Minibinder design against the FMN reductase NtaB

A protein surface that mixes charged side chains, aromatic rings and loop backbone asks several things of a binder at once: it has to fit the shape, accommodate the charges and replace the hydrogen bonds that polar groups lose when water is displaced. Here that surface belongs to FMN reductase (NADH) NtaB from unclassified Beijerinckiaceae, and the binder is a 66-residue minibinder. Every structure, and every gain, loss or lack of change in binding, is a computational estimate rather than a measurement.

Target sequence: MTSPIAAAPFDPQAFKAVMRKIAGTVTVIATASATGLHGMTATAMCSVSAEPPMVLIVVNRSARTHLHIDTKKAFTVSILGEDQLDVANLFAGKDDHPFAQVAHRLLADGCPVIEGAAAHVHCMVESQLDAGTHTIFVGRVLDADASAALPLLYQDARYGRLAGD

Starting binder: SVDAEKIKNQYKANGVPEDVLEKVMDEYRAAGKKWTEEKLYSKFYDAALDYLEENGLPPDPFNFIF

Computed backbone of the complex, before any changes:
Amino acid sequence: MTSPIAAAPFDPQAFKAVMRKIAGTVTVIATASATGLHGMTATAMCSVSAEPPMVLIVVNRSARTHLHIDTKKAFTVSILGEDQLDVANLFAGKDDHPFAQVAHRLLADGCPVIEGAAAHVHCMVESQLDAGTHTIFVGRVLDADASAALPLLYQDARYGRLAGD
Amino acid sequence: SVDAEKIKNQYKANGVPEDVLEKVMDEYRAAGKKWTEEKLYSKFYDAALDYLEENGLPPDPFNFIF
């Protein structure tokens, strides 16, 4: 006969240490509203399905862009190129009008795509689920494209790129 | 109507200290509680970024706080 052993209290710093080990592609998640264009730097994107083409993004409910995605039910994800660290920093910083400083183009529904990106997807929100402090938005892909540019990576609070030969 | 306490509590749930958030609330009250919801989010966002920088904390893979 065995008794359950009480687990030690979970250490929130251990969880953060694990998350810093994950390498991610750096993206700008963007949308539009009546007041203009909105975007944020993020790494929380994942493929969902090929047929139909679907992705998900995970967005903190306190993020400024969350309100506008939730209202418009549409977004883009621009996967930044390895030379776009300044764009990544811009959309992670305090600038209220980052699209005034970055070359972009508008899609038919007004959502912006960052020029020079390694790839983008344009989505309508098909479903969403709140999870803790975040919302998971599941997007049906309406349009997508990729370029020859290699993606910008982020791991352990550092920008990176895939190693060469 | 704008619910500034709700927005503050979202940032508190993400780990921003109460005293940092109360400084934003003090500004909001001093402005006569006239800020839009979008401006409230912007003010709390800026305070959260300042807190991370001042404490040598990295952006939390750009999405833990935002």
């Amino acid at each position: 006969m065995t008794s359950p052993i009480a687990a030690a209290p979970f250490d929130p710093q251990a969880f953060k240490a694990v998350m810093r080990k994950i390498a991610g592609t750096v993206t700008v998640i963007a949308t539009a509203s009546a007041t203009g264009l909105h975007g944020m730097t993020a790494t929380a994107m994942c493929s969902v399905s090929a047929e139909p083409p679907m992705v998900l993004i995970v967005v903190n409910r306190s993020a400024r862009t969350h309100l506008h995605i939730d209202t418009k039910k549409a977004f883009t994800v621009s996967i930044l190129g390895e030379d776009q660290l300044d764009v990544a920093n811009l959309f992670a910083g305090k600038d209220d009008h980052p699209f005034a400083q970055v070359a972009h183009r508008l899609l038919a529904d007004g959502c912006p795509v960052i020029e020079g990106a390694a790839a983008h997807v344009h989505c309508m929100v098909e479903s969403q689920l709140d999870a803790g402090t975040h919302t998971i938005f599941v997007g049906r892909v309406l349009d997508a494209d990729a370029s020859a540019a290699l993606p910008l990576l982020y791991q352990d609070a550092r920008y990176g790129r895939l190693a060469g030969d | 109507s704008v619910d500034a306490e709700k927005i503050k509590n979202q940032y508190k749930a993400n780990g921003v200290p109460e005293d940092v958030l109360e400084k934003v609330m003090d500004e909001y009250r001093a402005a006569g509680k006239k800020w839009t919801e979008e401006k409230l989010y912007s003010k709390f966002y800026d305070a959260a970024l300042d807190y991370l920088e001042e404490n040598g904390l990295p952006p939390d893979p750009f999405n833990f706080i935002f």

The starting design is the current lead at the outset. It has no reliable placement on the target, so its residues have no assignable contacts. The first variant mutates glutamate 38 to glutamine and tyrosine 41 to glutamate, both in binder helix 3. In this binder, the pair is predicted to reduce binding. The placement stays uncertain, leaving no contacts to explain why.

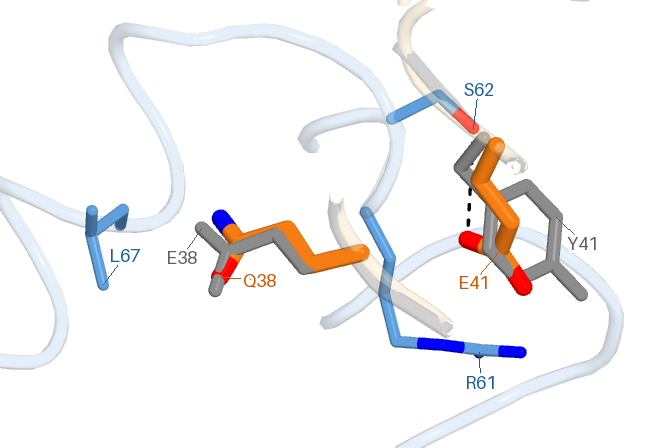
Tyrosine 41 to glutamate and glutamate 38 to glutamine near target Arg61, Ser62 and Leu67, with the old binder overlaid on the new pose (old side chains gray, new ones orange, target residues blue). Throughout, dashed lines are the polar contacts of just the one model drawn; a bond that most other predictions lack is treated as absent in the text.

The next variant changes aspartate 46 to tyrosine in helix 3 and phenylalanine 66 to leucine at the end of the binder's C-terminal loop. According to the structural model, these mutations decrease binding to the target. Again no dependable interface offers a reason.

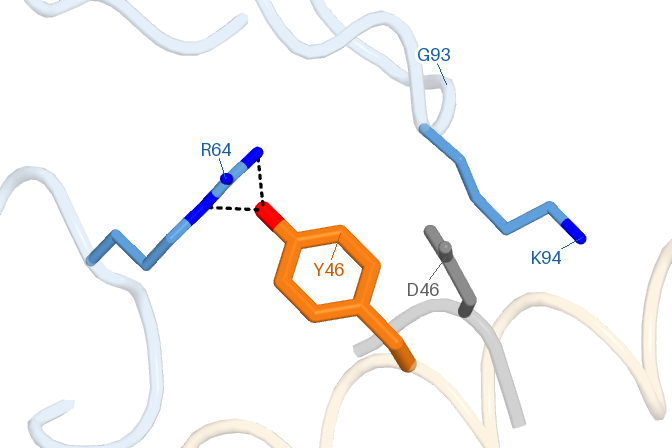
Aspartate 46 to tyrosine, with target Arg64, Gly93 and Lys94.

Leucine 49 to glycine removes a hydrophobic side chain from helix 3. As a result, predicted affinity decreases. Glycine tends to destabilize helices, which may contribute, though the binding mode remains unresolved.

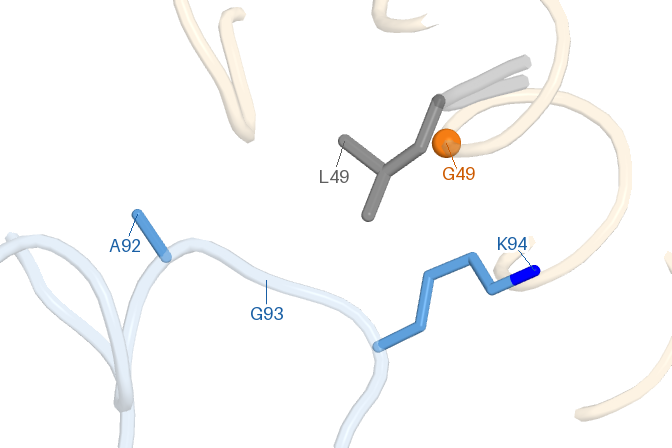
Leucine 49 to glycine, with target Ala92, Gly93 and Lys94.

Glutamate 38 to glutamine now appears alone, removing a charge while keeping the side chain's size. The likely effect is that binding gets weaker. The acid may be useful here, but no partner for it can be assigned.

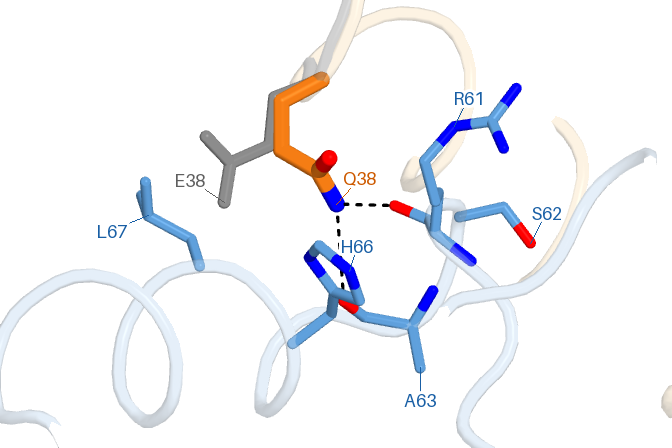
Glutamate 38 to glutamine near target Arg61, Ser62 and Leu67, with the old binder overlaid on the new pose.

Another helix 3 variant combines tyrosine 41 to glutamate with leucine 49 to isoleucine. This seems to hurt modelled binding. The cause is unclear without a settled pose, and the starting design remains the current lead.

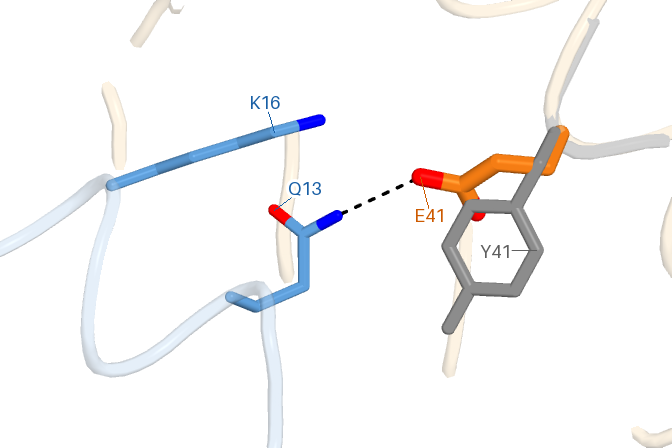
Tyrosine 41 to glutamate near target Gln13 and Lys16, with the old binder overlaid on the new pose.

In the C-terminal loop, proline 61 to glutamate and phenylalanine 66 to asparagine make two nonpolar residues polar. The predicted interaction gains strength over the current lead, and both mutations are carried forward. The binder now has a defined pose: its Glu61 forms salt bridges with target Lys16 and Arg20, and the backbone of its Asn66 hydrogen-bonds to target His134. Charge pairing plausibly helps anchor the loop, although neither mutation is tested alone.

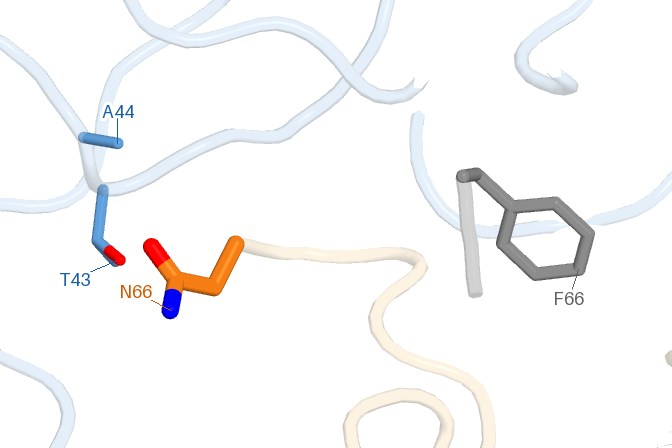
Phenylalanine 66 to asparagine near target Thr43 and Ala44, with the old binder overlaid on the new pose.

On this new lead, a variant changes glutamate 38 to leucine and tyrosine 41 to threonine. Binder Glu38 rests against target His68 and hydrogen-bonds to it, while binder Tyr41 lies against target Ser62. In this binder, the pair sharply reduces predicted binding. The pose becomes uncertain, perhaps because leucine cannot make that hydrogen bond and threonine lacks the ring's reach.

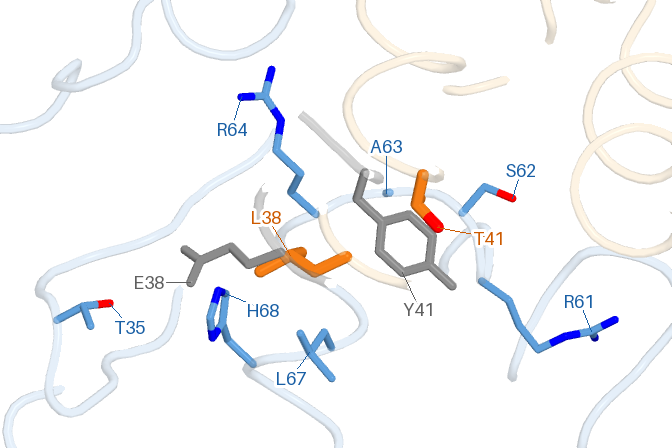
Glutamate 38 to leucine and tyrosine 41 to threonine, with target Ser62, Arg64, Leu67 and His68.

Aspartate 60 to proline replaces a binder loop residue that forms a salt bridge with target Arg20. According to the model, this greatly decreases binding. No reliable placement survives. Proline both removes the charge and restricts the backbone, and either could be responsible.

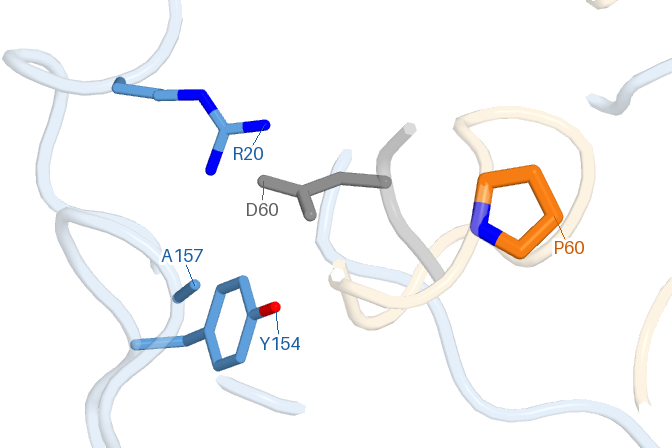
Aspartate 60 to proline near target Arg20, Tyr154 and Ala157, with the variant overlaid on the earlier pose.

Aspartate 60 to glutamate lengthens the same acid, and comes with isoleucine 65 to phenylalanine. Binder Ile65 sits against target Tyr154 and pairs backbone to backbone with target Thr43. With these mutations, computed affinity roughly holds, and the current lead is retained. Binder Glu60 trades the salt bridge for packing and hydrogen bonds with target Tyr154 and Ala157. Binder Phe65 keeps the old contacts and also reaches target Thr41 and Ala92, but binder Asp50 loses its packing against target Lys94. The gains and losses may cancel.

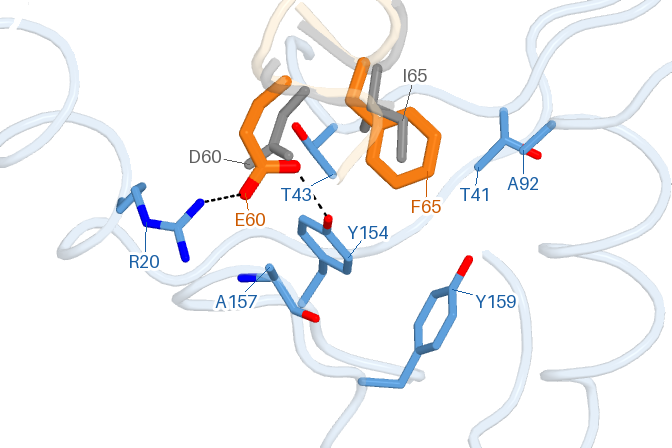
Isoleucine 65 to phenylalanine and aspartate 60 to glutamate, with target Arg20, Thr41, Thr43, Ala92, Tyr154 and Ala157.

Next come aspartate 46 to glutamate and phenylalanine 62 to leucine. Binder Asp46 touches target Lys94 but lies near the like-charged target Asp96, and binder Phe62, in the loop, only grazes target Asn60. The expected effect is weaker binding. Both new residues keep the situation with Asp96 and Asn60 unchanged, while binder positions 46 and 50 stop packing against target Lys94 and binder Ile65 loses target Thr43 and Tyr154. These losses probably account for the decline.

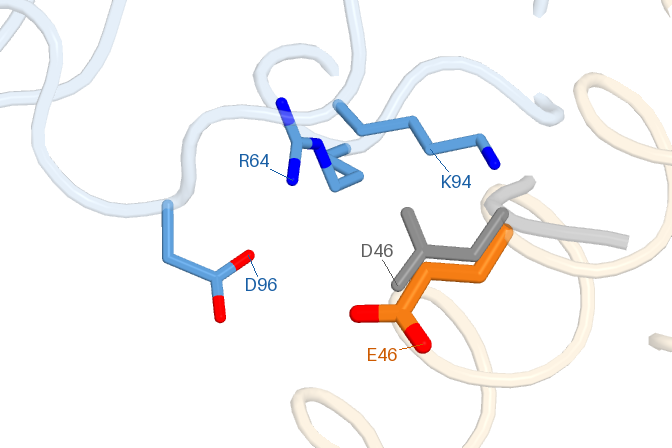
Aspartate 46 to glutamate, with target Arg64, Lys94 and Asp96.

Glutamate 37 to aspartate shortens a helix 3 residue that brushes target Leu67, while aspartate 60 to histidine replaces the acid paired with target Arg20. The combination seems to hurt predicted binding badly. The pose is no longer dependable. Together with the proline and glutamate variants, this suggests that position 60 prefers an acid, though position 37 may share the blame.

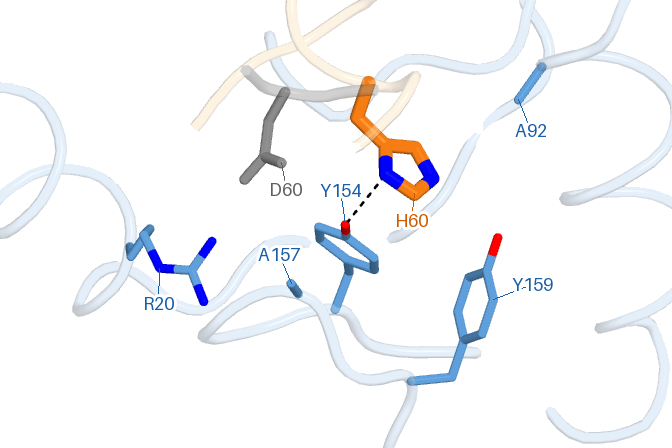
Aspartate 60 to histidine, with target Arg20, Tyr154 and Ala157.

Glutamine 10 to tyrosine, in helix 1, is paired with phenylalanine 64 to proline, in the loop. The original residues make only light contact, the first with target Arg61 and Ser62, the second with target Met40, Thr41, Asn60 and Ser62. The modelled interaction loses much of its strength against the current lead. The binder cannot be placed reliably. Proline may distort the loop, or tyrosine may crowd the interface.

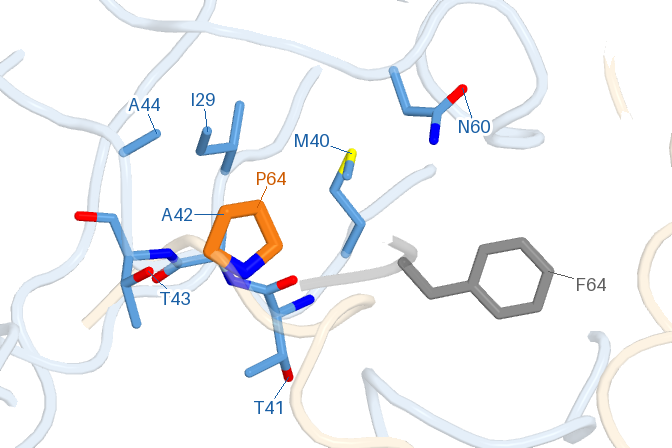
Phenylalanine 64 to proline near target Met40, Thr41 and Asn60, with the variant overlaid on the earlier pose.

Tyrosine 11 to leucine alters a helix 1 residue that lies against target Ser62 and hydrogen-bonds to its backbone. In this binder, the mutation greatly reduces predicted binding. The defined pose disappears with this single change, suggesting that the ring and its hydroxyl provide an anchor that leucine cannot.

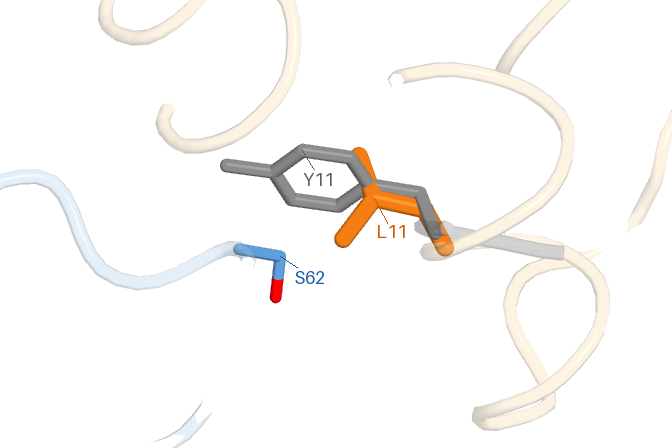
Tyrosine 11 to leucine near target Ser62, with the variant overlaid on the earlier pose.

Asparagine 63 to glycine removes the side chain of a loop residue whose backbone hydrogen-bonds to target Asn60. According to the structural model, this greatly increases binding, and the variant becomes the current lead. Binder Gly63 keeps that bond and adds one to target His134. Binder Asp60 and Phe64 now settle against target Tyr154 and Asn60, respectively, and binder Gln10 bonds to the backbone of target Arg61, although binder Asn14 loses its packing with target Thr133. Glycine allows backbone angles that are costly for other residues, which probably lets the loop fit more closely.

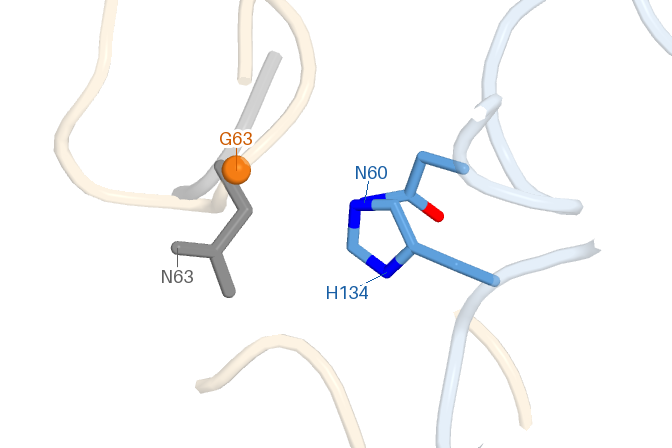
Asparagine 63 to glycine, with target Asn60 and His134.

Tyrosine 41 to histidine and phenylalanine 64 to glutamine exchange two large aromatics for smaller, more polar residues. Binder Tyr41 skims target Arg61, Ser62 and Arg64, and binder Phe64 rests on target Asn60. As a result of the pair, predicted affinity falls steeply. The placement becomes uncertain, so one or both of the original rings may help seat the binder.

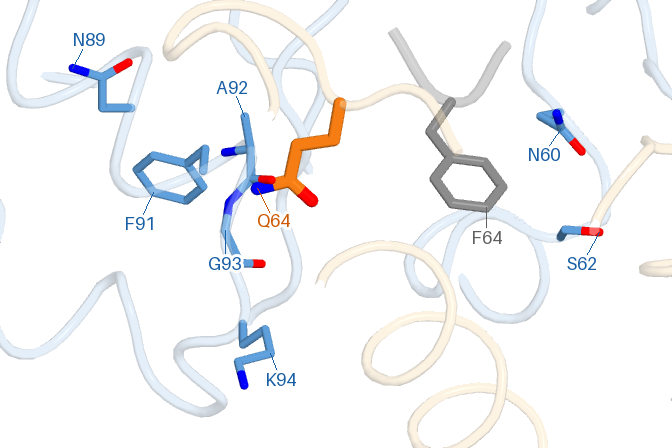
Phenylalanine 64 to glutamine near target Asn60, Ser62 and Phe91, with the variant overlaid on the earlier pose.

Tyrosine 45 to arginine and aspartate 46 to glutamine make helix 3 less negative. Binder Tyr45 lies against target Arg64 and hydrogen-bonds to the backbone of target Ala92, while binder Asp46 touches target Lys94 close to target Asp96. The likely effect is that binding gets stronger, and both mutations are kept. Binder Arg45 hydrogen-bonds to the backbones of target Ala92 and Gly93, and binder Gln46 only grazes target Lys94. Target Arg64 gains a salt bridge with binder Glu38 and packing with binder Tyr41. Binder Gln10 shifts from target Arg61 to Ser62, binder Glu38 stops packing against target His68, and binder Asp60 loses its bridge to target Arg20. Better backbone bonding and relief of charge repulsion are plausible causes, but cannot be separated.

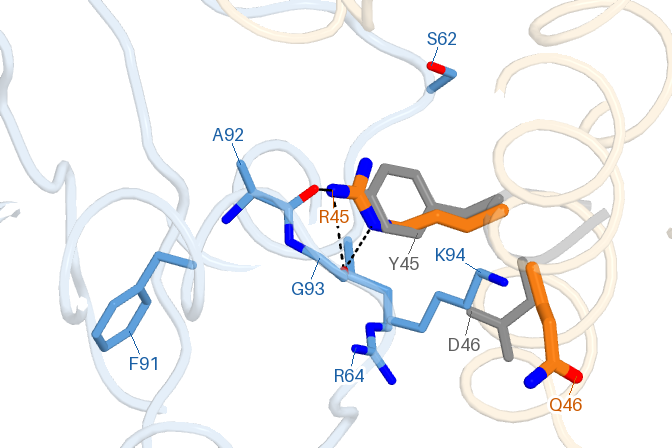
Tyrosine 45 to arginine and aspartate 46 to glutamine, with target Arg64, Ala92, Gly93 and Lys94.

This variant is the best design overall, with a confidently modelled interface and far better predicted binding than the start. It carries tyrosine 45 to arginine, aspartate 46 to glutamine, proline 61 to glutamate, asparagine 63 to glycine and phenylalanine 66 to asparagine.

Final binder: SVDAEKIKNQYKANGVPEDVLEKVMDEYRAAGKKWTEEKLYSKFRQAALDYLEENGLPPDEFGFIN

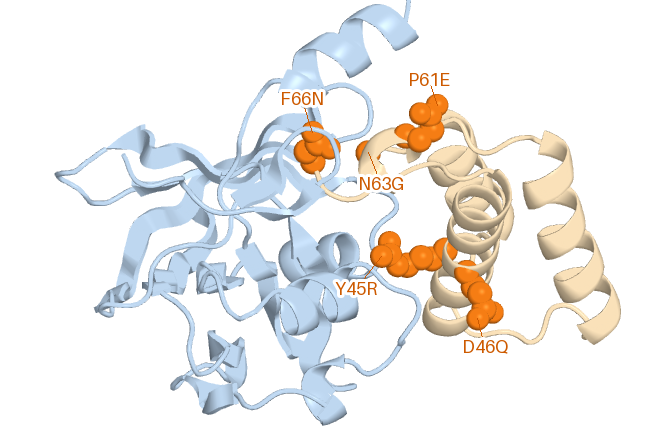
The final complex, with the target pale blue, the binder pale orange and side chains that differ from the start as orange spheres.

The predictions favor a binder whose C-terminal loop offers its backbone to target Thr43, Asn60 and His134. That loop does best with glycine at 63, an acid at 60 beside target Tyr154, glutamate at 61 facing target Lys16, a hydrophobic residue at 65 against target Ala42 and Tyr154, and asparagine at 66. In the binder's helices, they favor tyrosine at 11 against target Ser62, glutamate at 38 for target Arg64 and His68, and arginine at 45 for the target backbone at Ala92 and Gly93, together with neutral glutamine at 46. Binder Leu49, Asp50 and Glu53 supply packing and opposite charge around target Lys94.

The predictions argue against leucine at binder position 11, glutamine at 38, glycine at 49 and proline at 60. Replacing binder Tyr41 or Phe64, or leaving an acid at 46 near target Asp96, also looks unfavorable, although that evidence comes only from paired mutations.